An arginine on a strand at the edge of this binding site offers a partner three things: a positive charge, a long side chain to lie against, and a backbone available for hydrogen bonds. It belongs to the target, an SsgA family sporulation and cell division regulator from Sciscionella sp. SE31. All structures and outcomes here are computed, and none is measured.

Target sequence: MRYDVTVERTLLFEMSTGGTTTVPIEVDLAFYECDPLAVHLAFRISEERWIHWTFARDLLVEGIAGPAGDGDVRFWPLDDGSVLVEVSVPERGAARFLADIHELTTFVDQTYHEVDAERAQAIVEEEIGQYPWRHSIHRP

Starting binder, an 88-residue helical minibinder: MKDLLEEALYATYAYSRVFGFDKKDDIKDLSLLIKFLKEKGVPEEMILFIFERLAKEFSESGDPSEEEIEEVEEEVREKFGLKKKKKR

Backbone model:
Amino acid sequence: MRYDVTVERTLLFEMSTGGTTTVPIEVDLAFYECDPLAVHLAFRISEERWIHWTFARDLLVEGIAGPAGDGDVRFWPLDDGSVLVEVSVPERGAARFLADIHELTTFVDQTYHEVDAERAQAIVEEEIGQYPWRHSIHRP
Amino acid sequence: MKDLLEEALYATYAYSRVFGFDKKDDIKDLSLLIKFLKEKGVPEEMILFIFERLAKEFSESGDPSEEEIEEVEEEVREKFGLKKKKKR
């Protein structure tokens, strides 16, 4: 079954390096009504390959407003109109990127315009009611 | 061209570390990084040599230390006939 994306934006993040140069990385942010509590972040690493991270939509909202996250994805808004995004790779460490706070805010606002918090809750409750044995949300 | 080697080295290191490009066969997945560095004026053969050397360091010691990265830099300068940096 293929997912139809509800909100998708392509952004440019600046990856921090150990030197003086940042590397621009194309990043797709995606939101799906069928998975209304999550946001998907995909870093384009080659012409045909992306590496994906999934995290809570609420985490992105928190991260635009202040430091947020304690897992695989963390956010720190900075004074210069950027947000520091850190992703962790097990056994390899973490990478840091700068993203434009206005582009992140625009994306998040669009997701709430399409599916606000109340509707997101209703979608989740409808799914649980249809398949009550799945309410624990176990996905190996 | 004074900073091009360092720029290429550190960008390749960061990319390899974050996205897991640490094997020789991963070079095909570096096409966007290679394009970026070539547009900055870095010779493709230098980029490929840097990647091969960093992949070896990742394979042997995991996340290479600053000293190990500096050793790779020295090897690149020697191979491509570039001016040697002051010893640290």

The arginine is the target's Arg92. Nearby, the target's strands present a hydrophobic patch that includes Met15, Val23, Ile25, Phe43 and Ile45. The binder's first helix lays Tyr15 and Phe19 on this patch, while its second helix adds Asp29, Leu32 and Phe36 alongside. Each step mutates the running best, initially the starting binder, and is compared with it.

## Step 1: Arg17 to Phe

Mutating Arg17 to Phe, in the first helix, leaves predicted affinity about the same. The arginine donates hydrogen bonds to the backbone of target Arg92 and Ala94. Phenylalanine cannot, but it rests on Arg92 and Gly93 and keeps the bond made by its own backbone. Packing may offset the lost bonds. The mutation is not kept.

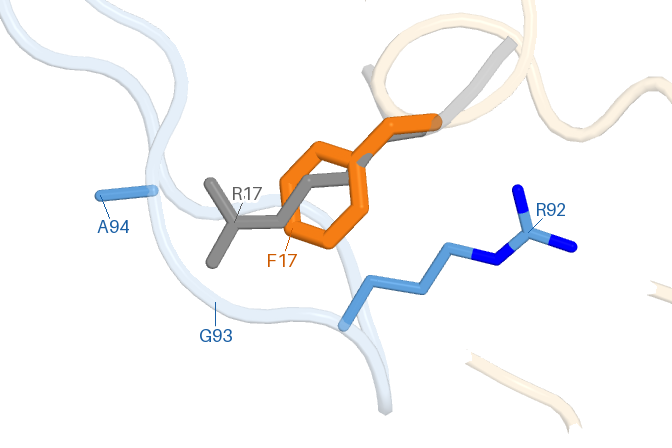
Arg17 to Phe beside target Arg92, Gly93 and Ala94, with the old side chain gray, the new one orange and target residues blue. These views use one predicted model apiece and draw its polar contacts as dashes; the description keeps to bonds found in a majority of the models.

## Step 2: Phe21 to Tyr

With Phe21 to Tyr, in the loop after the first helix, predicted affinity hardly moves. Phenylalanine lies against target Ile45, whereas tyrosine only grazes Ile45 and Arg92, and binder Arg17 loses its backbone bond to Arg92. Neither contact seems essential. Phe21 stays.

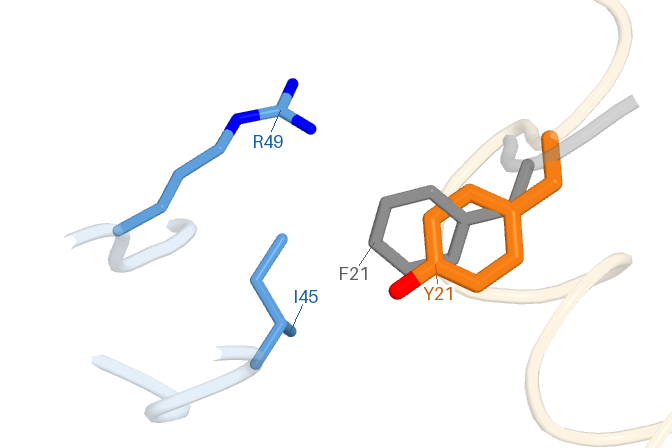
Phe21 to Tyr, with target Ile45 and Arg49.

## Step 3: Ala14 to Met, Arg17 to Val, Gly20 to Ala

Together, Ala14 to Met, Arg17 to Val and Gly20 to Ala make no real difference to predicted affinity. Position 14 exchanges target Thr17 for Met15 and Ala95, Val17 rests on target Arg92 and Gly93, and Ala20 also meets Arg92. However, the arginine's side-chain hydrogen bonds disappear, as does binder Tyr15's bond to target Ile45. Gains and losses may cancel, and the set is dropped.

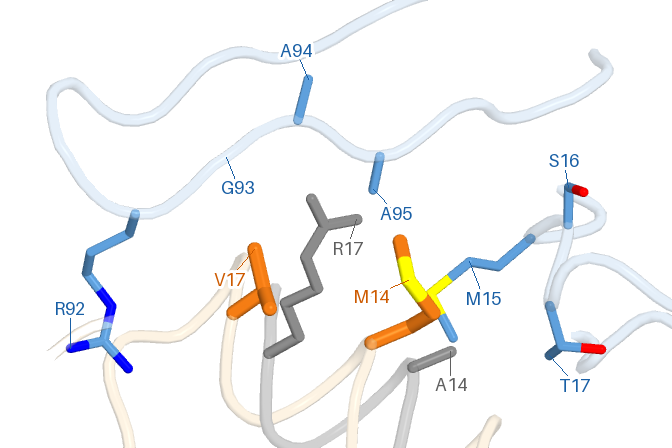
Arg17 to Val and Ala14 to Met, with target Met15, Thr17, Arg92 and Ala95.

## Step 4: Gly20 to Asp

Predicted affinity holds steady for Gly20 to Asp. The loop glycine scarcely reaches target Arg92, while aspartate lies against it and forms a salt bridge. Such pairs often yield little, because both charges must give up favorable contact with water. Gly20 remains.

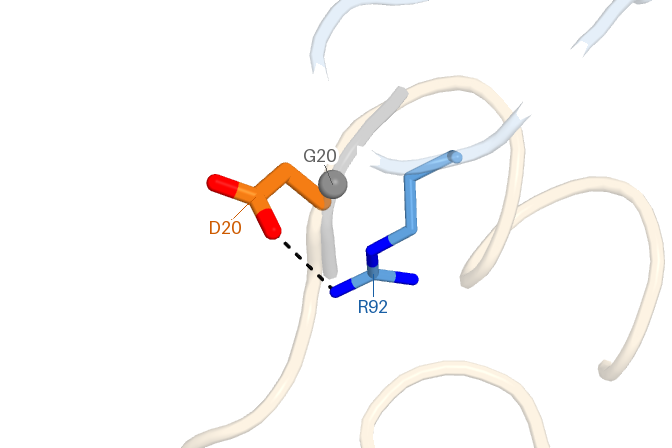
Gly20 to Asp, with target Arg92.

## Step 5: Phe19 to His

Phe19 to His makes predicted affinity fall sharply. Phenylalanine sits among target Phe43, Ile45 and Ile51, and with histidine the binder has no reliably modelled position. A polar ring probably suits this oily pocket poorly, since its nitrogens need hydrogen-bond partners. The mutation is rejected.

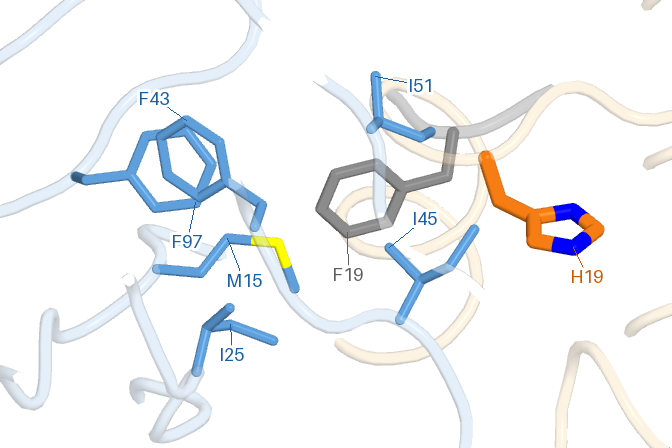
Phe19 to His, with target Phe43, Ile45, Ile51 and Phe97.

## Step 6: Tyr10 to Asn

Changing Tyr10 to Asn leaves predicted affinity roughly level. This first-helix tyrosine brushes target Thr17 and Gly19 in a loop. Asparagine settles against Thr17, but binder Ser16 and Arg17 lose their backbone bonds to target Arg92, perhaps cancelling any benefit. The running best is unchanged.

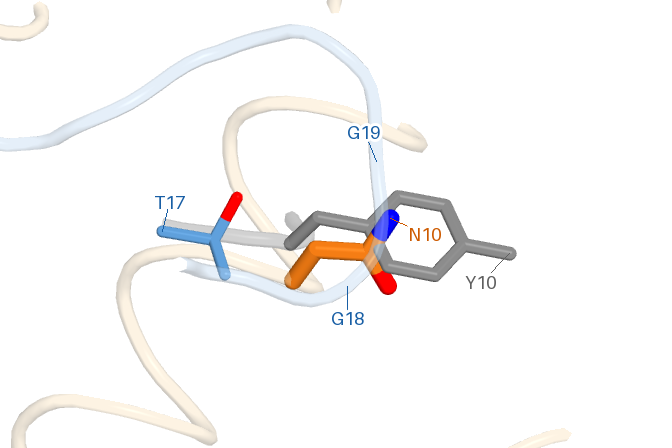
Tyr10 to Asn, with target Thr17, Gly18 and Gly19.

## Step 7: Leu33 to Ala

Predicted affinity falls with Leu33 to Ala, in the second helix. The leucine makes only glancing contact with target Val23, yet the mutant cannot be placed on the target with confidence. So small a contact hardly explains the result; leucine may also brace the binder's own helices. It is retained.

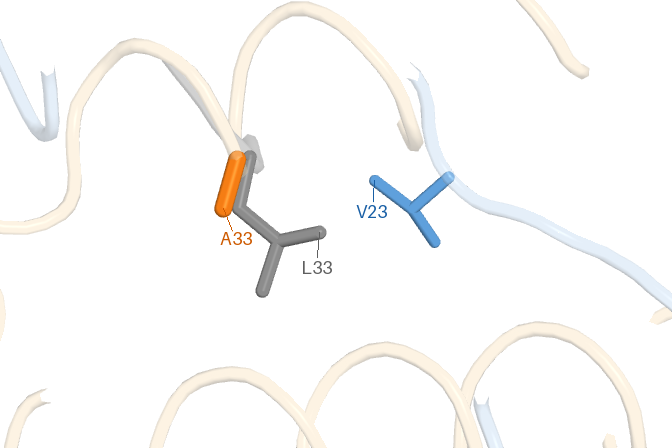
Leu33 to Ala, with target Val23.

## Step 8: Tyr10 to Leu, Tyr15 to Ile, Asp29 to Glu

Combining Tyr10 to Leu, Tyr15 to Ile and Asp29 to Glu brings a steep fall in predicted affinity, and no dependable complex emerges. Tyr15 normally spans target Met15, Val23, Ile25 and Ile45 and hydrogen-bonds to the Ile45 backbone, while Asp29 pairs with target Arg49. Isoleucine lacks tyrosine's reach and hydroxyl, making it a plausible cause, but the three effects cannot be separated. The set is discarded.

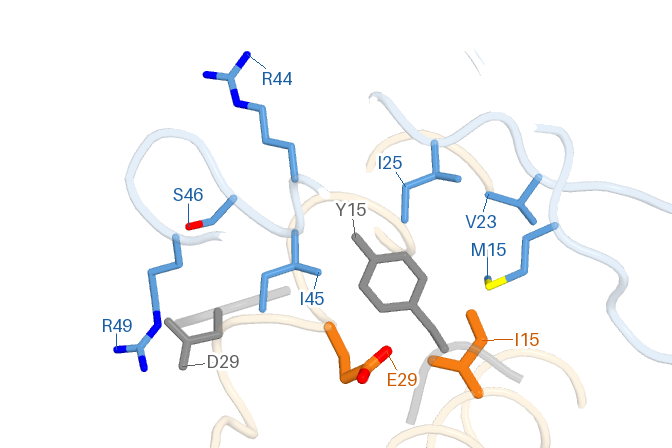
Tyr15 to Ile and Asp29 to Glu, with target Met15, Val23, Ile25, Ile45 and Arg49.

## Step 9: Val18 to Ala

Val18 to Ala produces a large rise in predicted affinity. Valine presses on target Ala95, whereas alanine lightly touches Met15, Trp53, Val89 and Ala95. Target Arg92 gains a hydrogen bond from the backbone of binder Gly62 and loses the one from the backbone of Arg17. The smaller residue may let the helix seat more comfortably, and alanine also favors helices more than branched valine does. This becomes the running best.

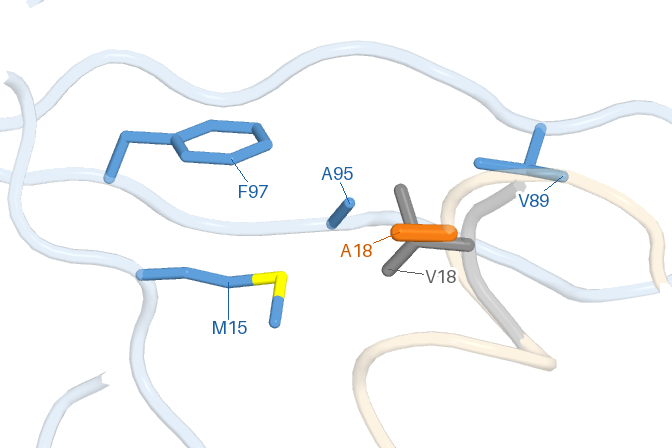
Val18 to Ala, with target Met15, Val89, Ala95 and Phe97.

## Step 10: Tyr10 to Leu

For Tyr10 to Leu alone, predicted affinity rises. Leucine rests on target Thr17, which tyrosine only skims, and binder Phe19 now reaches target Phe97. Asparagine also met Thr17, without a gain, so the benefit may come from leucine's nonpolar, helix-friendly character or from the Ala18 background. Leu10 is carried forward.

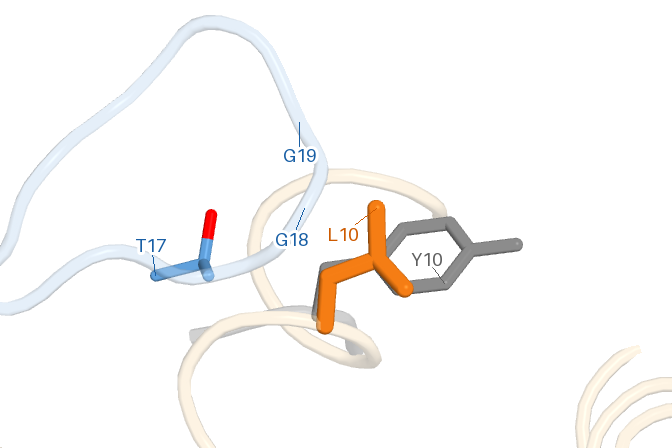
Tyr10 to Leu, with target Thr17, Gly18 and Gly19.

## Step 11: Leu32 to Phe

Leu32 to Phe has little effect on predicted affinity. Leucine lies along target Arg44, Ile45 and Ser46. The ring covers these and extends to Glu47, and binder Phe19 adds target Ile25. There is apparently room for extra bulk but no reward for it, so Leu32 stays.

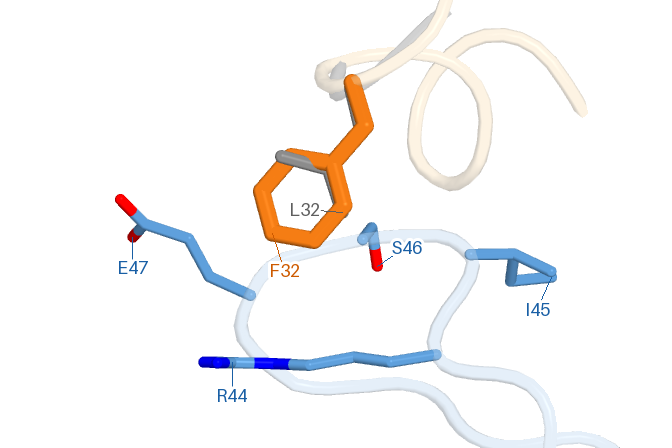
Leu32 to Phe, with target Arg44, Ile45, Ser46 and Glu47.

## Step 12: Leu10 to His, Ala18 to Ile, Phe21 to His

With Leu10 to His, Ala18 to Ile and Phe21 to His, predicted affinity falls a long way. His10 still meets target Thr17, Ile18 presses on Trp53, Ala94 and Ala95, and His21 shifts from Ile45 to Arg92. Binder Tyr15 loses target Val23, and binder Asp22 loses a salt bridge to Arg92. Renewed crowding at position 18 would agree with step 9, though either histidine could contribute. None is kept.

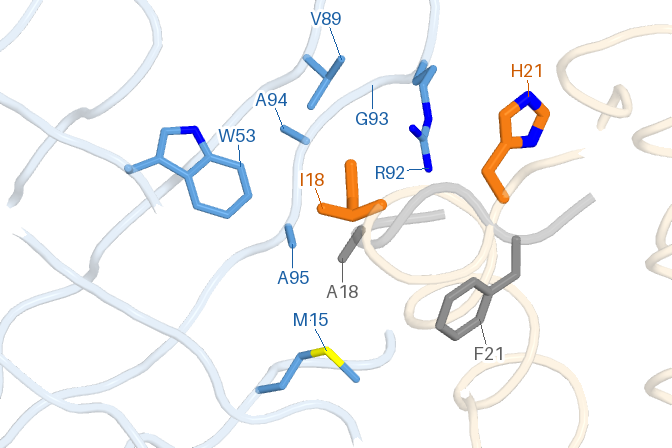
Ala18 to Ile and Phe21 to His, with target Trp53, Arg92, Ala94 and Ala95.

## Step 13: Leu32 to Val

Shortening Leu32 to Val makes predicted affinity fall. Valine keeps target Ile45 and Ser46 and adds a backbone hydrogen bond with Ile45, but it no longer reaches Arg44. Since phenylalanine is tolerated, this position seems to need length, though valine's poorer fit in a helix may also matter. Leucine is retained.

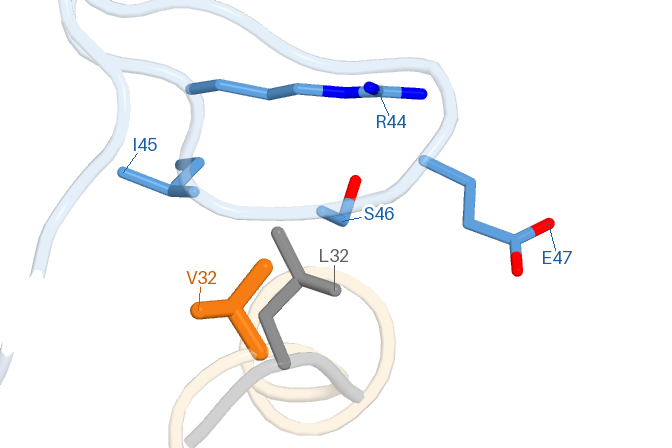
Leu32 to Val, with target Arg44, Ile45, Ser46 and Glu47.

## Step 14: Asp3 to Lys, Phe21 to Ile, Asp29 to Leu

Predicted affinity rises when Asp3 to Lys, Phe21 to Ile and Asp29 to Leu come together. Lys3 grazes target Thr20, where aspartate had no lasting contact, and Ile21 touches target Ile45 more lightly than phenylalanine. Leu29 replaces the salt bridge to target Arg49 with packing, which the arginine's hydrocarbon stem allows. Binder Phe19 gains target Ile25 and Asp22 leans on Arg92, while Ser16 loses its backbone bond there. No single mutation can take the credit, and all three enter the running best.

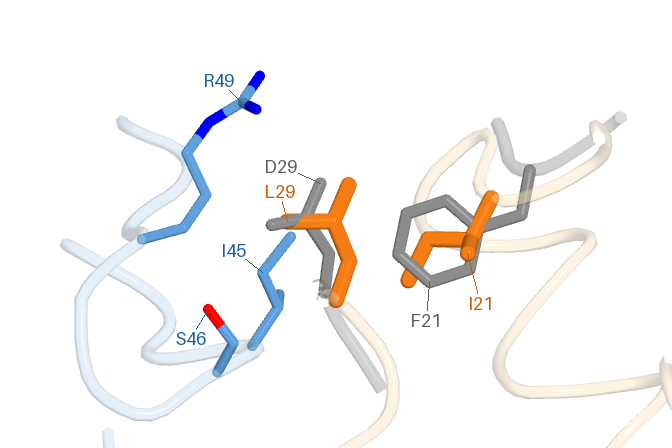
Asp29 to Leu and Phe21 to Ile, with target Ile45, Ser46 and Arg49.

## Step 15: Tyr15 to Leu, Leu29 to Gln, Phe36 to Val

The trio of Tyr15 to Leu, Leu29 to Gln and Phe36 to Val sends predicted affinity sharply down. Of tyrosine's target partners, Leu15 keeps only Met15. Val36 keeps target Pro24 but gives up Thr21 and Val23. Gln29 leaves target Arg49 for Ile25 and the Arg44 backbone, and binder Asp22 parts from Arg92. Shrinking both aromatics probably leaves the hydrophobic patch poorly covered. The set is rejected.

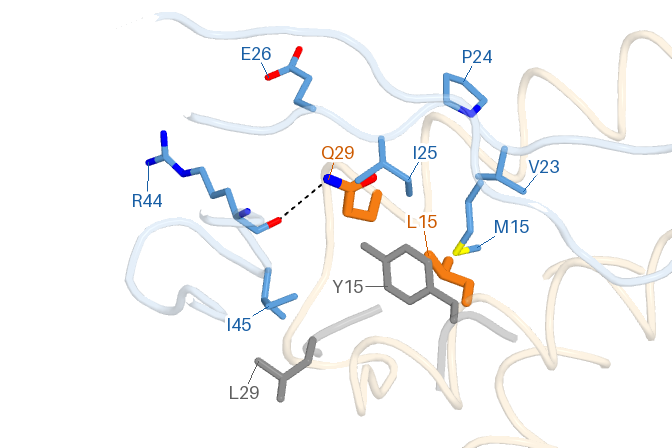
Tyr15 to Leu and Leu29 to Gln, with target Met15, Val23, Ile25, Arg44 and Ile45.

## Step 16: Leu32 to Ala

Leu32 to Ala lowers predicted affinity. Leucine here covers target Arg44 through Glu47, while alanine just brushes Ile45 and Ser46. Because alanine suits helices well, lost reach is the simpler explanation for both this result and the valine one. Leu32 stays.

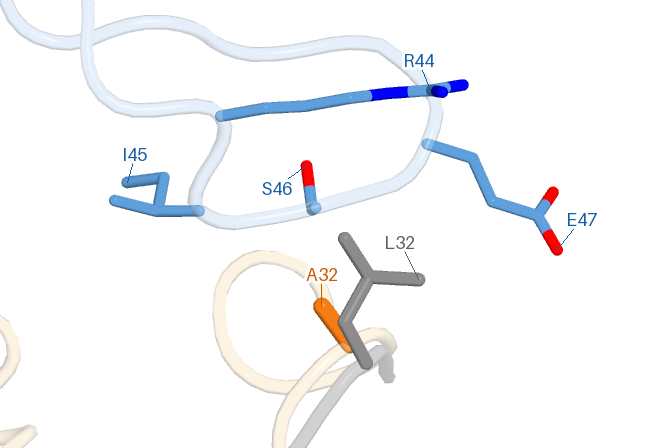
Leu32 to Ala, with target Arg44, Ile45, Ser46 and Glu47.

## Step 17: Tyr15 to Ile, Arg17 to Gln, Leu29 to Tyr

After Tyr15 to Ile, Arg17 to Gln and Leu29 to Tyr, predicted affinity falls steeply and the binder's placement becomes uncertain. The original residues engage the target's hydrophobic patch, Arg92 and Arg49, respectively. Every set that replaces Tyr15 has lost heavily, which implicates it without isolating it. These mutations are dropped.

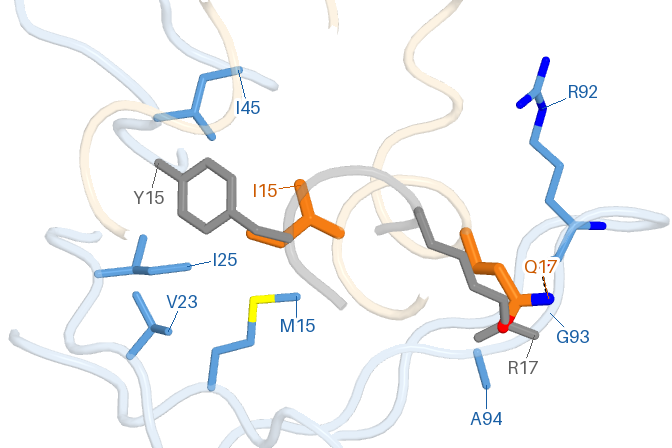
Tyr15 to Ile and Arg17 to Gln, with target Met15, Ile25, Ile45, Arg92 and Ala94.

## Step 18: Arg17 to Trp, Leu32 to Phe, Asp63 to Trp

A large fall in predicted affinity follows Arg17 to Trp, Leu32 to Phe and Asp63 to Trp, with no trustworthy model of the complex. Arg17 and the loop residue Asp63 both lie against target Arg92, so two tryptophans may overcrowd it. Phe32 was tolerated alone and is the less likely cause. The running best stands.

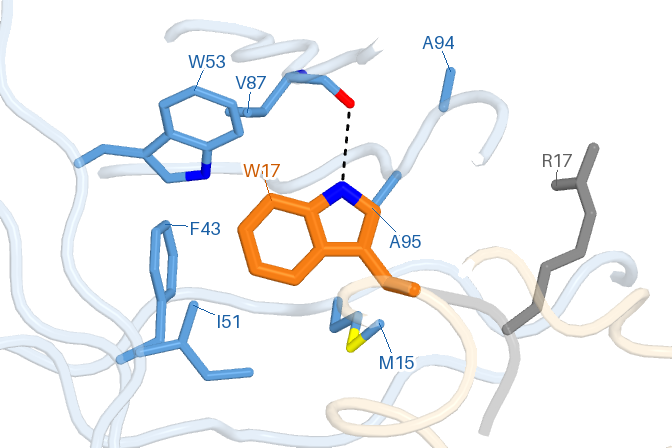
Arg17 to Trp, with target Met15, Phe43, Trp53, Ala94 and Ala95.

## Step 19: Ser16 to Asp

Ser16 to Asp causes predicted affinity to fall sharply. This first-helix serine has no persistent target contact. Aspartate's backbone bonds to target Arg92, but binder Asp22 and Asp63 stop packing on that arginine, and Lys40 leaves target Thr21. Another negative charge may disturb the acidic residues around Arg92, although the contacts do not fully explain so large a loss. Serine is kept.

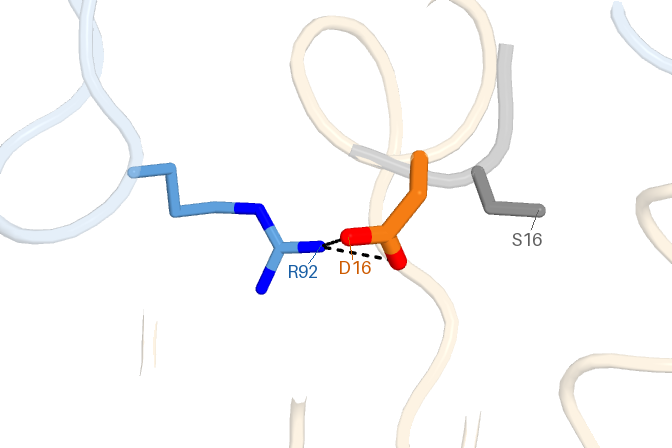
Ser16 to Asp, with target Arg92.

## The final design

The overall best comes from step 14 and carries Asp3 to Lys, Tyr10 to Leu, Val18 to Ala, Phe21 to Ile and Asp29 to Leu. Its interface is confidently modelled, and its predicted affinity is far above that of the start.

Final sequence: MKKLLEEALLATYAYSRAFGIDKKDDIKLLSLLIKFLKEKGVPEEMILFIFERLAKEFSESGDPSEEEIEEVEEEVREKFGLKKKKKR

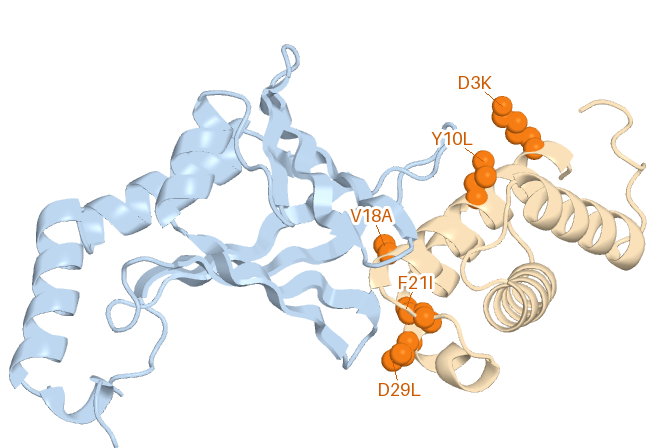
The final complex, with the target pale blue, the binder pale orange and side chains that differ from the start as orange spheres.

## What this target wants

The predictions favor aromatic residues on the target's hydrophobic patch. Binder Phe19 fills the pocket around target Phe43, Ile45 and Phe97, and Tyr15 adds broad packing and a hydrogen bond to the Ile45 backbone. Phe36 covers target Thr21, Val23 and Pro24. The evidence for Tyr15 and Phe36 comes only from combined mutations.

Around this core, the predictions favor a small alanine at binder position 18, leucine at 10 and 33, and at least leucine's length at 32. Leu29 can stand in for a salt bridge, at least alongside Lys3 and Ile21. At the edges, binder Glu7 hydrogen-bonds to target Thr20 and Thr21, while Arg17, Asp22, Phe58 and Asp63 surround target Arg92, where added contacts do not reliably help.

The changes to avoid, on these predictions, are histidine at binder position 19, aspartate at 16, shorter side chains at 32 and 33, and probably branched bulk at 18 or the loss of tyrosine at 15.